The target is a DUF6593 domain-containing protein from Dichomitus squalens.

Target sequence: MSQQPRATLVLSPDDPSNTTIYDAADGTAVYTVSTQRRWNGTTTYIVNVHGAVVAALQERYLVSDRLILGRDPPMPLHEWLRINIANISVNMNASFKDESGRKYKWKGNVVGHRGALELFTKDDEYTEPIARLDRSHPQGVSGAQSGSSTEHQHRPRPATLSLTLRALEIRDSVVTSLLVLEKQRRKDRQALQASPENPTEVYRWGS

Starting nanobody, numbered sequentially along its chain: DVQLVESGGGLVQPGGSLRLSCAASESQKSSSRGAWYRQGPGEQRELVAVITDYDRGHYADSVKGRFTISRDNAKNMVYLLMSNLRPEDTAVYYCNRLDEGPWGQGTQVTVSS

Modelled complex:
């Protein structure tokens, strides 16, 4: 990421349906994410520190998903976030607009495997990322920790979201679009019986 | 709807200080964030500072270490304290509370010897 990050958020646990999002600098919560079961689906809520619902995602078995942004009326999810289907070996694109109509695009930037997700804006023709998700690493990633002095380096690395100043301007939309995108990516990988390179996706836990 | 009014601009010499204020016309406490922008002559509006929850300030590289964003929720005010001002800081400064309406008229800051 060529611009300097201004903040780093930590997603713990690594579950886009039920997690708390913390500021890495001091561990304070900045969003709470929870999912409630409904008779024909679920609703996932993203709530800020003041108790306000930033977004709600309604996932239904028999009808299209709907998204509620702030206090706006529900809308079809695809009218806000257009998601290209991604799998473990291809680039992923998802796009949205902010309230001012400015355009953004998430890109997965990998060669044959999944890399980090990066957020771009139309402002510079999608050239420089304004945010970056680094996904969690399972404990015991072997190559890095075979050294002799590894007291505090055995911990699994949680998923982190690095934000530039530009991403902080629209932080609610960054977090909302990311959580929706990650939920969809995990569903797609699970349906394809995901590759052995990422064993946590085989069991739908620890993701 | 909430109206945002910028004030505190003026003419100042290099090295000087100013404090800009952003006042909401009505109390609306649901927003936890604010931002300051500036636009110099013939330039595009640029984001200068963002304040987030827990009163954390974040800054553009060009102003980091010299500017401080803050707020007083009891008074519905967001501030930008500008120190060690330089001629390149000359601009019209605008505030926005990130989820609030159209831009105000701004406040002119002129830094010249």
């Amino acid at each position: 990421m060529s611009q300097q990050p201004r903040a780093t958020l930590v997603l713990s646990p690594d579950d886009p349906s039920n997690t708390t999002i913390y500021d890495a600098a001091d561990g304070t919560a900045v969003y709470t994410v929870s999912t409630q079961r409904r008779w024909n689906g679920t609703t996932t809520y993203i709530v800020n520190v003041h108790g306000a619902v930033v977004a709600a995602l309604q996932e239904r078995y028999l009808v299209s998903d709907r998204l509620i942004l702030g206090r706006d009326p529900p809308m079809p999810l695809h009218e806000w976030l257009r998601i290209n289907i991604a799998n473990i070996s291809v680039n992923m694109n998802a796009s949205f607009k902010d309230e001012s109509g400015r355009k953004y695009k998430w890109k997965g930037n990998v060669v044959g495997h999944r890399g980090a997700l990066e957020l771009f804006t139309k402002d510079d023709e999608y050239t420089e990322p304004i945010a970056r998700l680094d996904r969690s690493h399972p404990q015991g990633v072997s190559g890095a920790q075979s050294g002799s002095s590894t007291e505090h380096q055995h911990r699994p690395r949680p998923a982190t979201l690095s934000l530039t100043l530009r991403a902080l301007e629209i932080r609610d939309s960054v977090v909302t679009s990311l959580l929706v995108l990650e939920k969809q990516r995990r569903k797609d990988r699970q349906a394809l019986q995901a590759s052995p390179e990422n064993p946590t996706e085989v069991y739908r836990w620890g993701s | 709807d909430v109206q945002l009014v910028e004030s505190g601009g003026g003419l100042v010499q290099p090295g000087g200080s100013l404090r800009l204020s952003c006042a909401a016309s009505e109390s609306q406490k649901s927003s936890s964030r604010g931002a300051w922008y500036r636009q110099g002559p013939g330039e595009q509006r640029e984001l200068v500072a963002v304040i987030t929850d827990y009163d954390r300030g974040h800054y553009a590289d060009s102003v980091k270490g010299r500017f401080t964003i803050s707020r007083d929720n009891a008074k519905n005010m967001v501030y930008l304290l500008m120190s060690n001002l330089r001629p390149e800081d000359t601009a019209v400064y605008y505030c926005n509370r990130l989820d609030e309406g159209p831009w105000g008229q701004g406040t002119q800051v002129t830094v010249s010897s």

All structures and binding effects described here were computed, not measured.

## Variant 1: position 98

Swapping the nanobody's Leu98 to Arg gave a large predicted loss. This CDR3 leucine had packed against the target's Glu169. Arginine might seem a natural partner for glutamate, but no reliable complex emerged, leaving the cause unclear.

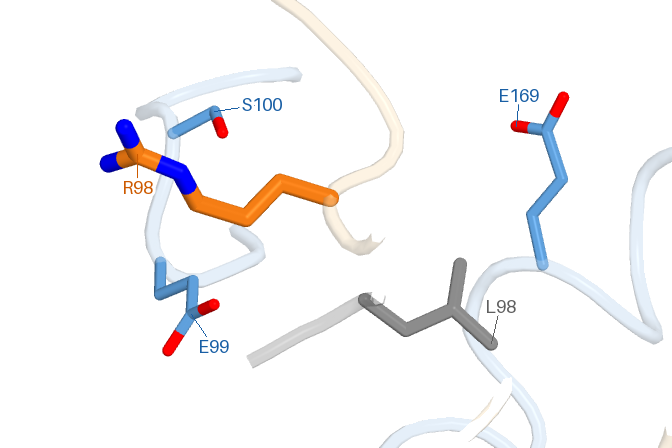
Leu98 to Arg near target Glu99, Ser100 and Glu169, with the old side chain gray, the new one orange and target residues blue. Here and below, any dashes link polar atoms that lie close in one sampled model; some don't hold up in repeat predictions, and the text doesn't count them.

## Variant 2: positions 30 and 53

Ser30 to Lys, together with Asp53 to Trp, was far inferior by the score. Ser30 in CDR1 had grazed target His50, while Asp53 in CDR2 had packed against target Val30 and Val49 and formed a salt bridge with Arg171. Added bulk or lost charge could have unsettled the pose, but neither swap could be blamed individually.

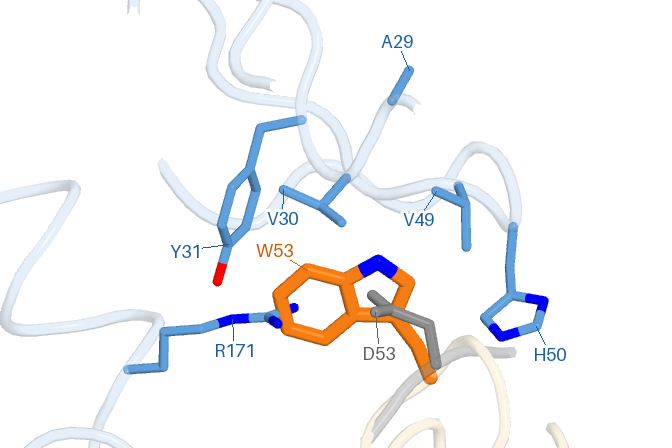
Asp53 to Trp, overlaid on the earlier pose, near target Val30, Val49, His50 and Arg171.

## Variant 3: position 30

Ser30 to Gly was predicted to diminish binding sharply. Serine's faint contact with target His50 hardly explained why the placement became uncertain. Glycine may have made CDR1 too flexible.

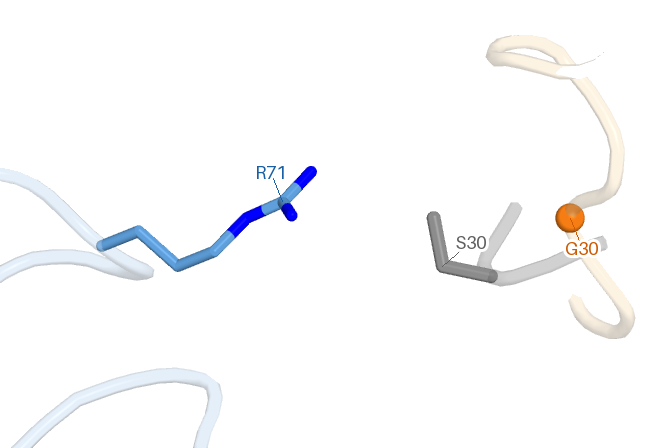
Ser30 to Gly, overlaid on the earlier pose, with target Arg71.

## Variant 4: position 56

Arg56 to His underperformed badly in silico. The CDR2 arginine had formed salt bridges with target Asp23 and Asp26 and a hydrogen bond with Thr28. Shorter and mostly uncharged, histidine probably could not serve this acidic patch, and the variant found no dependable pose.

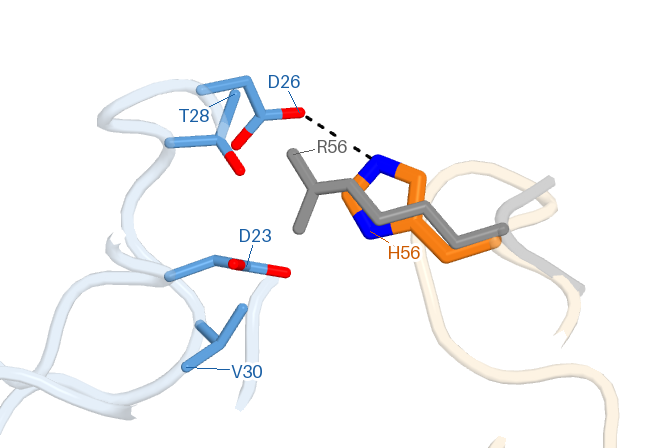
Arg56 to His near target Asp23, Asp26, Thr28 and Val30.

## Variant 5: position 52

A large predicted loss followed Thr52 to Asn. The CDR2 threonine had only brushed target Leu168 and Arg171, so its contacts said little about why the complex became uncertain. Its branched shape may have supported the loop.

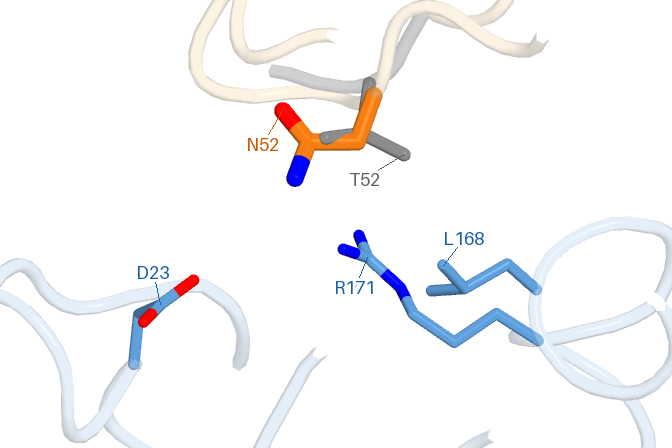
Thr52 to Asn, overlaid on the earlier pose, near target Asp23, Leu168 and Arg171.

## Variant 6: position 54

With Tyr54 to Arg, the nanobody was far inferior by the score. The CDR2 tyrosine had rested against target Thr28 and Val49 and hydrogen-bonded to the backbone of Ala29. Arginine yielded no trustworthy pose, perhaps because it brought positive charge near the target's Arg171.

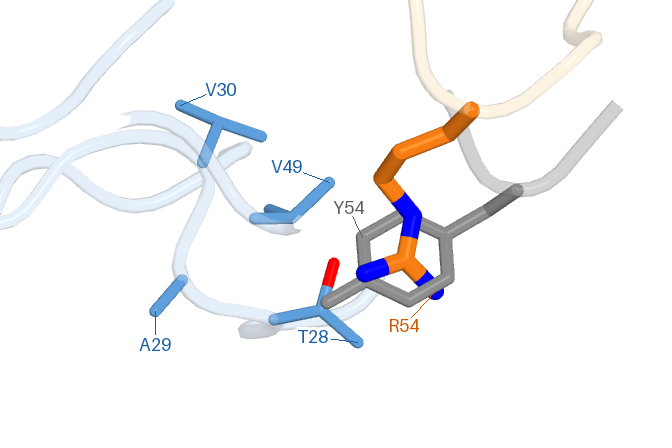
Tyr54 to Arg near target Thr28, Ala29, Val30 and Val49.

## Variant 7: position 54

Tyr54 to Glu was predicted to boost binding, and this variant became the working design. Glutamate gave up the contacts with target Thr28 and Ala29, but packed against Val30 and Val49 and took over the Arg171 salt bridge from the binder's Asp53.

Its neighbors adjusted too. The binder's Asp53 and the backbone of Ser30 gained hydrogen bonds to target Asn48, and Thr52 settled against Arg171. The benefit may have come from this wider rearrangement rather than from the charge itself.

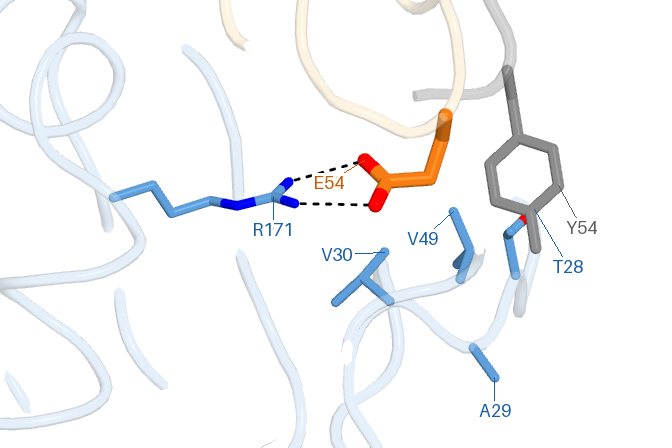
Tyr54 to Glu near target Thr28, Ala29, Val30, Val49 and Arg171.

## Variant 8: position 52

Thr52 to Ser fell far below the working design in silico. Threonine now packed against target Arg171, and serine, which keeps the hydroxyl but lacks the methyl group, gave no reliable complex. Together with the asparagine result, this suggested that threonine's shape mattered more than polarity alone.

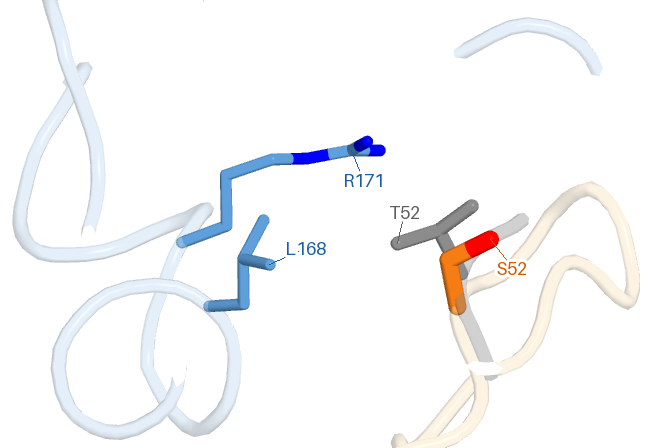
Thr52 to Ser near target Leu168 and Arg171.

## Variant 9: position 59

Tyr59 to Leu brought a steep predicted loss and an uncertain pose. This CDR2 residue had hydrogen-bonded to target Arg6 through its backbone, which leucine could also do in principle. The contact therefore did not explain the result, though the ring may have helped hold that backbone in place.

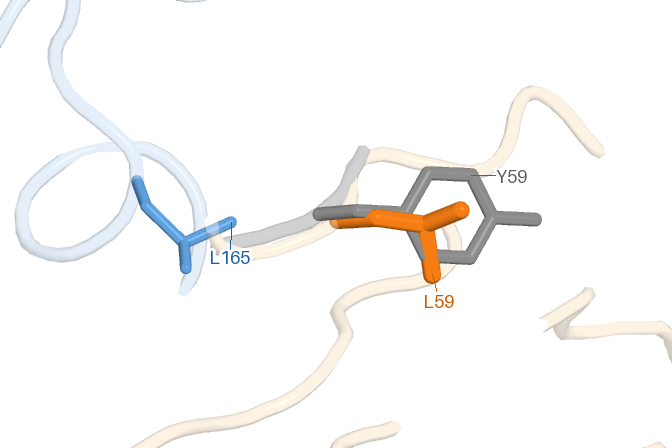
Tyr59 to Leu, overlaid on the earlier pose, with target Leu165.

## Variant 10: positions 31 and 96

Combining Ser31 to Thr with Asn96 to Ile was predicted to diminish binding greatly. Ser31 in CDR1 had lightly touched target Asn48 and Asp172, and Asn96 in CDR3 had no consistent partner on the target. These sparse contacts neither accounted for the unresolved pose nor singled out either swap.

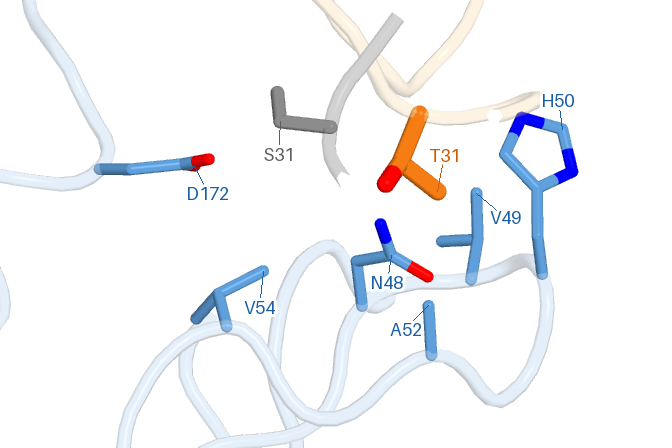
Ser31 to Thr, overlaid on the earlier pose, near target Asn48, Val49, His50 and Asp172.

## Variant 11: positions 50 and 56

Val50 to Ala plus Arg56 to Pro was markedly inferior by the score. The CDR2 valine had packed against Leu165, Leu168 and Glu169 on a target helix, while Arg56 had paired with Asp23 and Asp26. Alanine offers less hydrophobic surface, and proline removes the charge and constrains the backbone. Either could explain the lack of a credible pose.

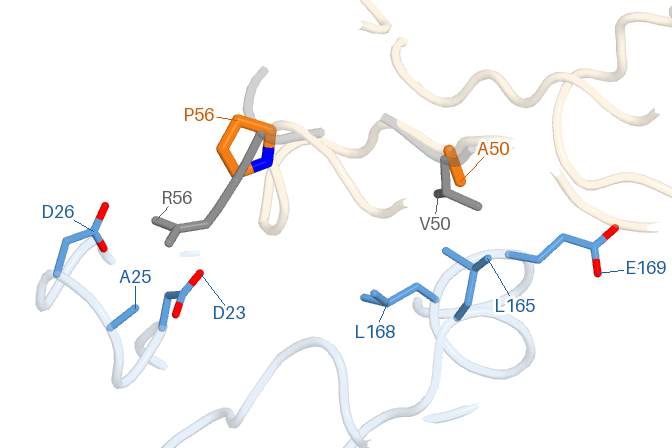
Val50 to Ala and Arg56 to Pro, overlaid on the earlier pose, near target Asp23, Asp26, Leu165, Leu168 and Glu169.

## Variant 12: positions 29 and 98

The variant carrying Lys29 to Phe and Leu98 to Pro underperformed by a wide margin in silico. Lys29 in CDR1 had skimmed target Arg71, and Leu98 by now only grazed target Glu99. The complex could not be placed with confidence. Proline may have distorted CDR3, but the swaps were not separated.

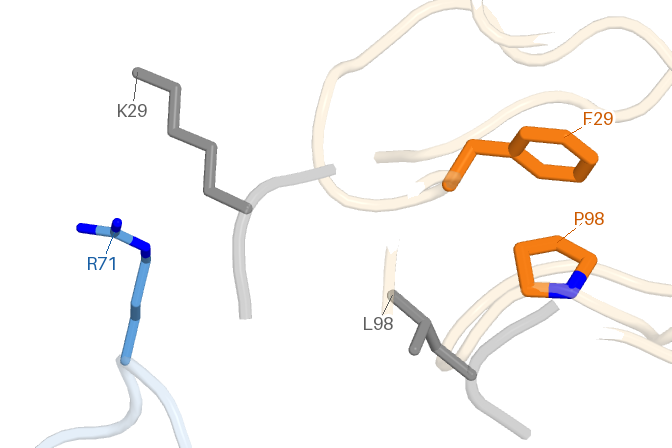
Leu98 to Pro and Lys29 to Phe, overlaid on the earlier pose, with target Arg71.

## Variant 13: positions 58 and 99

His58 to Tyr and Asp99 to Thr together gave a predicted gain, and both joined Glu54 in the working design. In CDR2, tyrosine kept histidine's packing against target Arg6 and Leu168 and also reached Ala7. In CDR3, Asp99 had pressed against the target's Glu99, whereas threonine only brushed that residue and Ser100.

In the binder's framework, Tyr37 gained a hydrogen bond to target Arg102 and Leu47 gained packing against Arg166, although the backbone bond from Ser30 to target Asn48 disappeared. The larger ring, relief of repulsion between acids, or both could have helped.

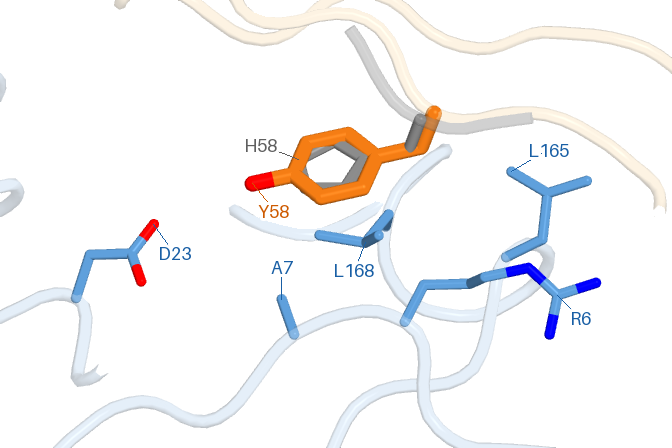
His58 to Tyr near target Arg6, Ala7, Asp23, Leu165 and Leu168.

## Variant 14: position 31

Ser31 to Gln left predicted binding essentially unchanged, and the working design kept serine. Faint contacts with target Asn48 and Asp172 gave way to an equally faint one with Glu99, suggesting that this position contributed little directly.

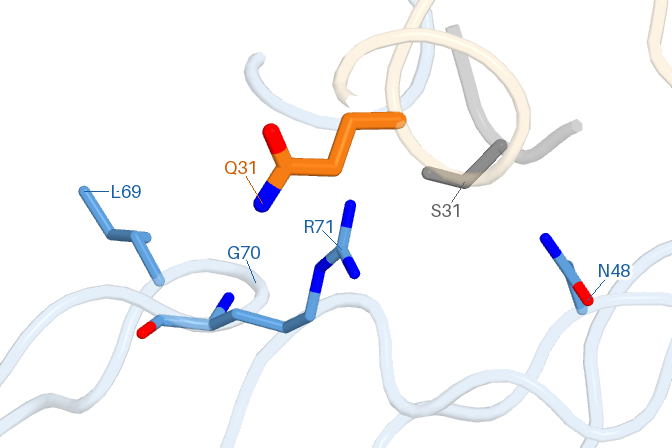
Ser31 to Gln near target Asn48, Leu69, Gly70 and Arg71.

## Variant 15: position 54

Glu54 to Leu was about level by the score, so glutamate stayed. Leucine still packed against target Val49 but lost the Val30 contact and the Arg171 salt bridge. The binder's Asp53 reclaimed that bridge, losing its packing on target His50 but also escaping the like charge of Asp172. This compensation suggested that position 54 did not need to be acidic.

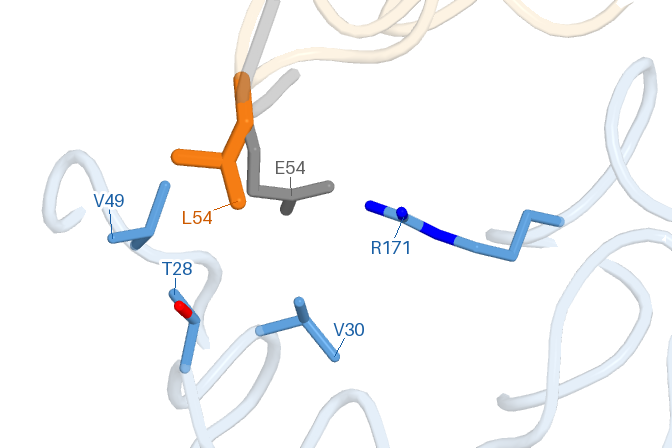
Glu54 to Leu near target Thr28, Val30, Val49 and Arg171.

## What the predictions favor

The best design overall was variant 13, carrying Tyr54 to Glu, His58 to Tyr and Asp99 to Thr. It was far superior to the starting nanobody by the score, and its interface was modelled with confidence.

Final sequence: DVQLVESGGGLVQPGGSLRLSCAASESQKSSSRGAWYRQGPGEQRELVAVITDEDRGYYADSVKGRFTISRDNAKNMVYLLMSNLRPEDTAVYYCNRLTEGPWGQGTQVTVSS

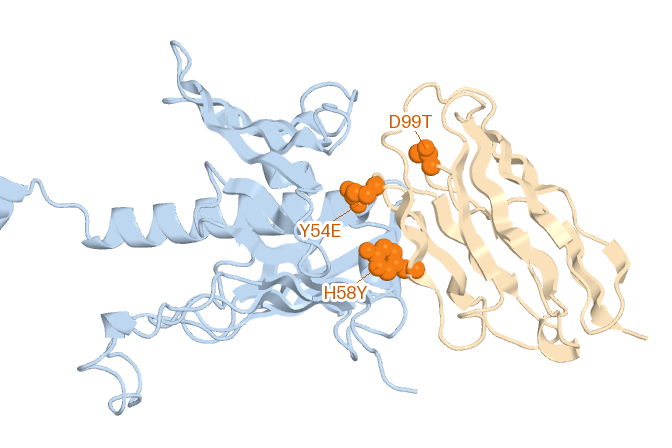
The whole final complex, with the target pale blue, the binder pale orange and side chains that differ from the start as orange spheres.

CDR2 carried much of the modelled interface. The predictions favored arginine at binder position 56 for target Asp23 and Asp26, threonine at 52 against Arg171, and an acid at 53 or 54 to pair with that arginine. Glutamate or leucine suited position 54, beside target Val49. Tyrosine at 58 alongside neutral threonine at 99 was also preferred.

The binder's hydrophobic Leu47 and Val50 covered the target helix around Leu165, while Tyr37 and Asn96 hydrogen-bonded to its Glu169. Binder Arg33 and Asp61 supplied complementary charges for target Asp172 and Arg6. None of these binder positions was varied alone, so their roles were inferred from contacts.

The predictions argued against arginine at binder positions 54 or 98, histidine at 56, and serine or asparagine at 52. They also favored keeping Ser30 and Tyr59, where light or backbone-only contact did not mean that the side chain could be freely replaced.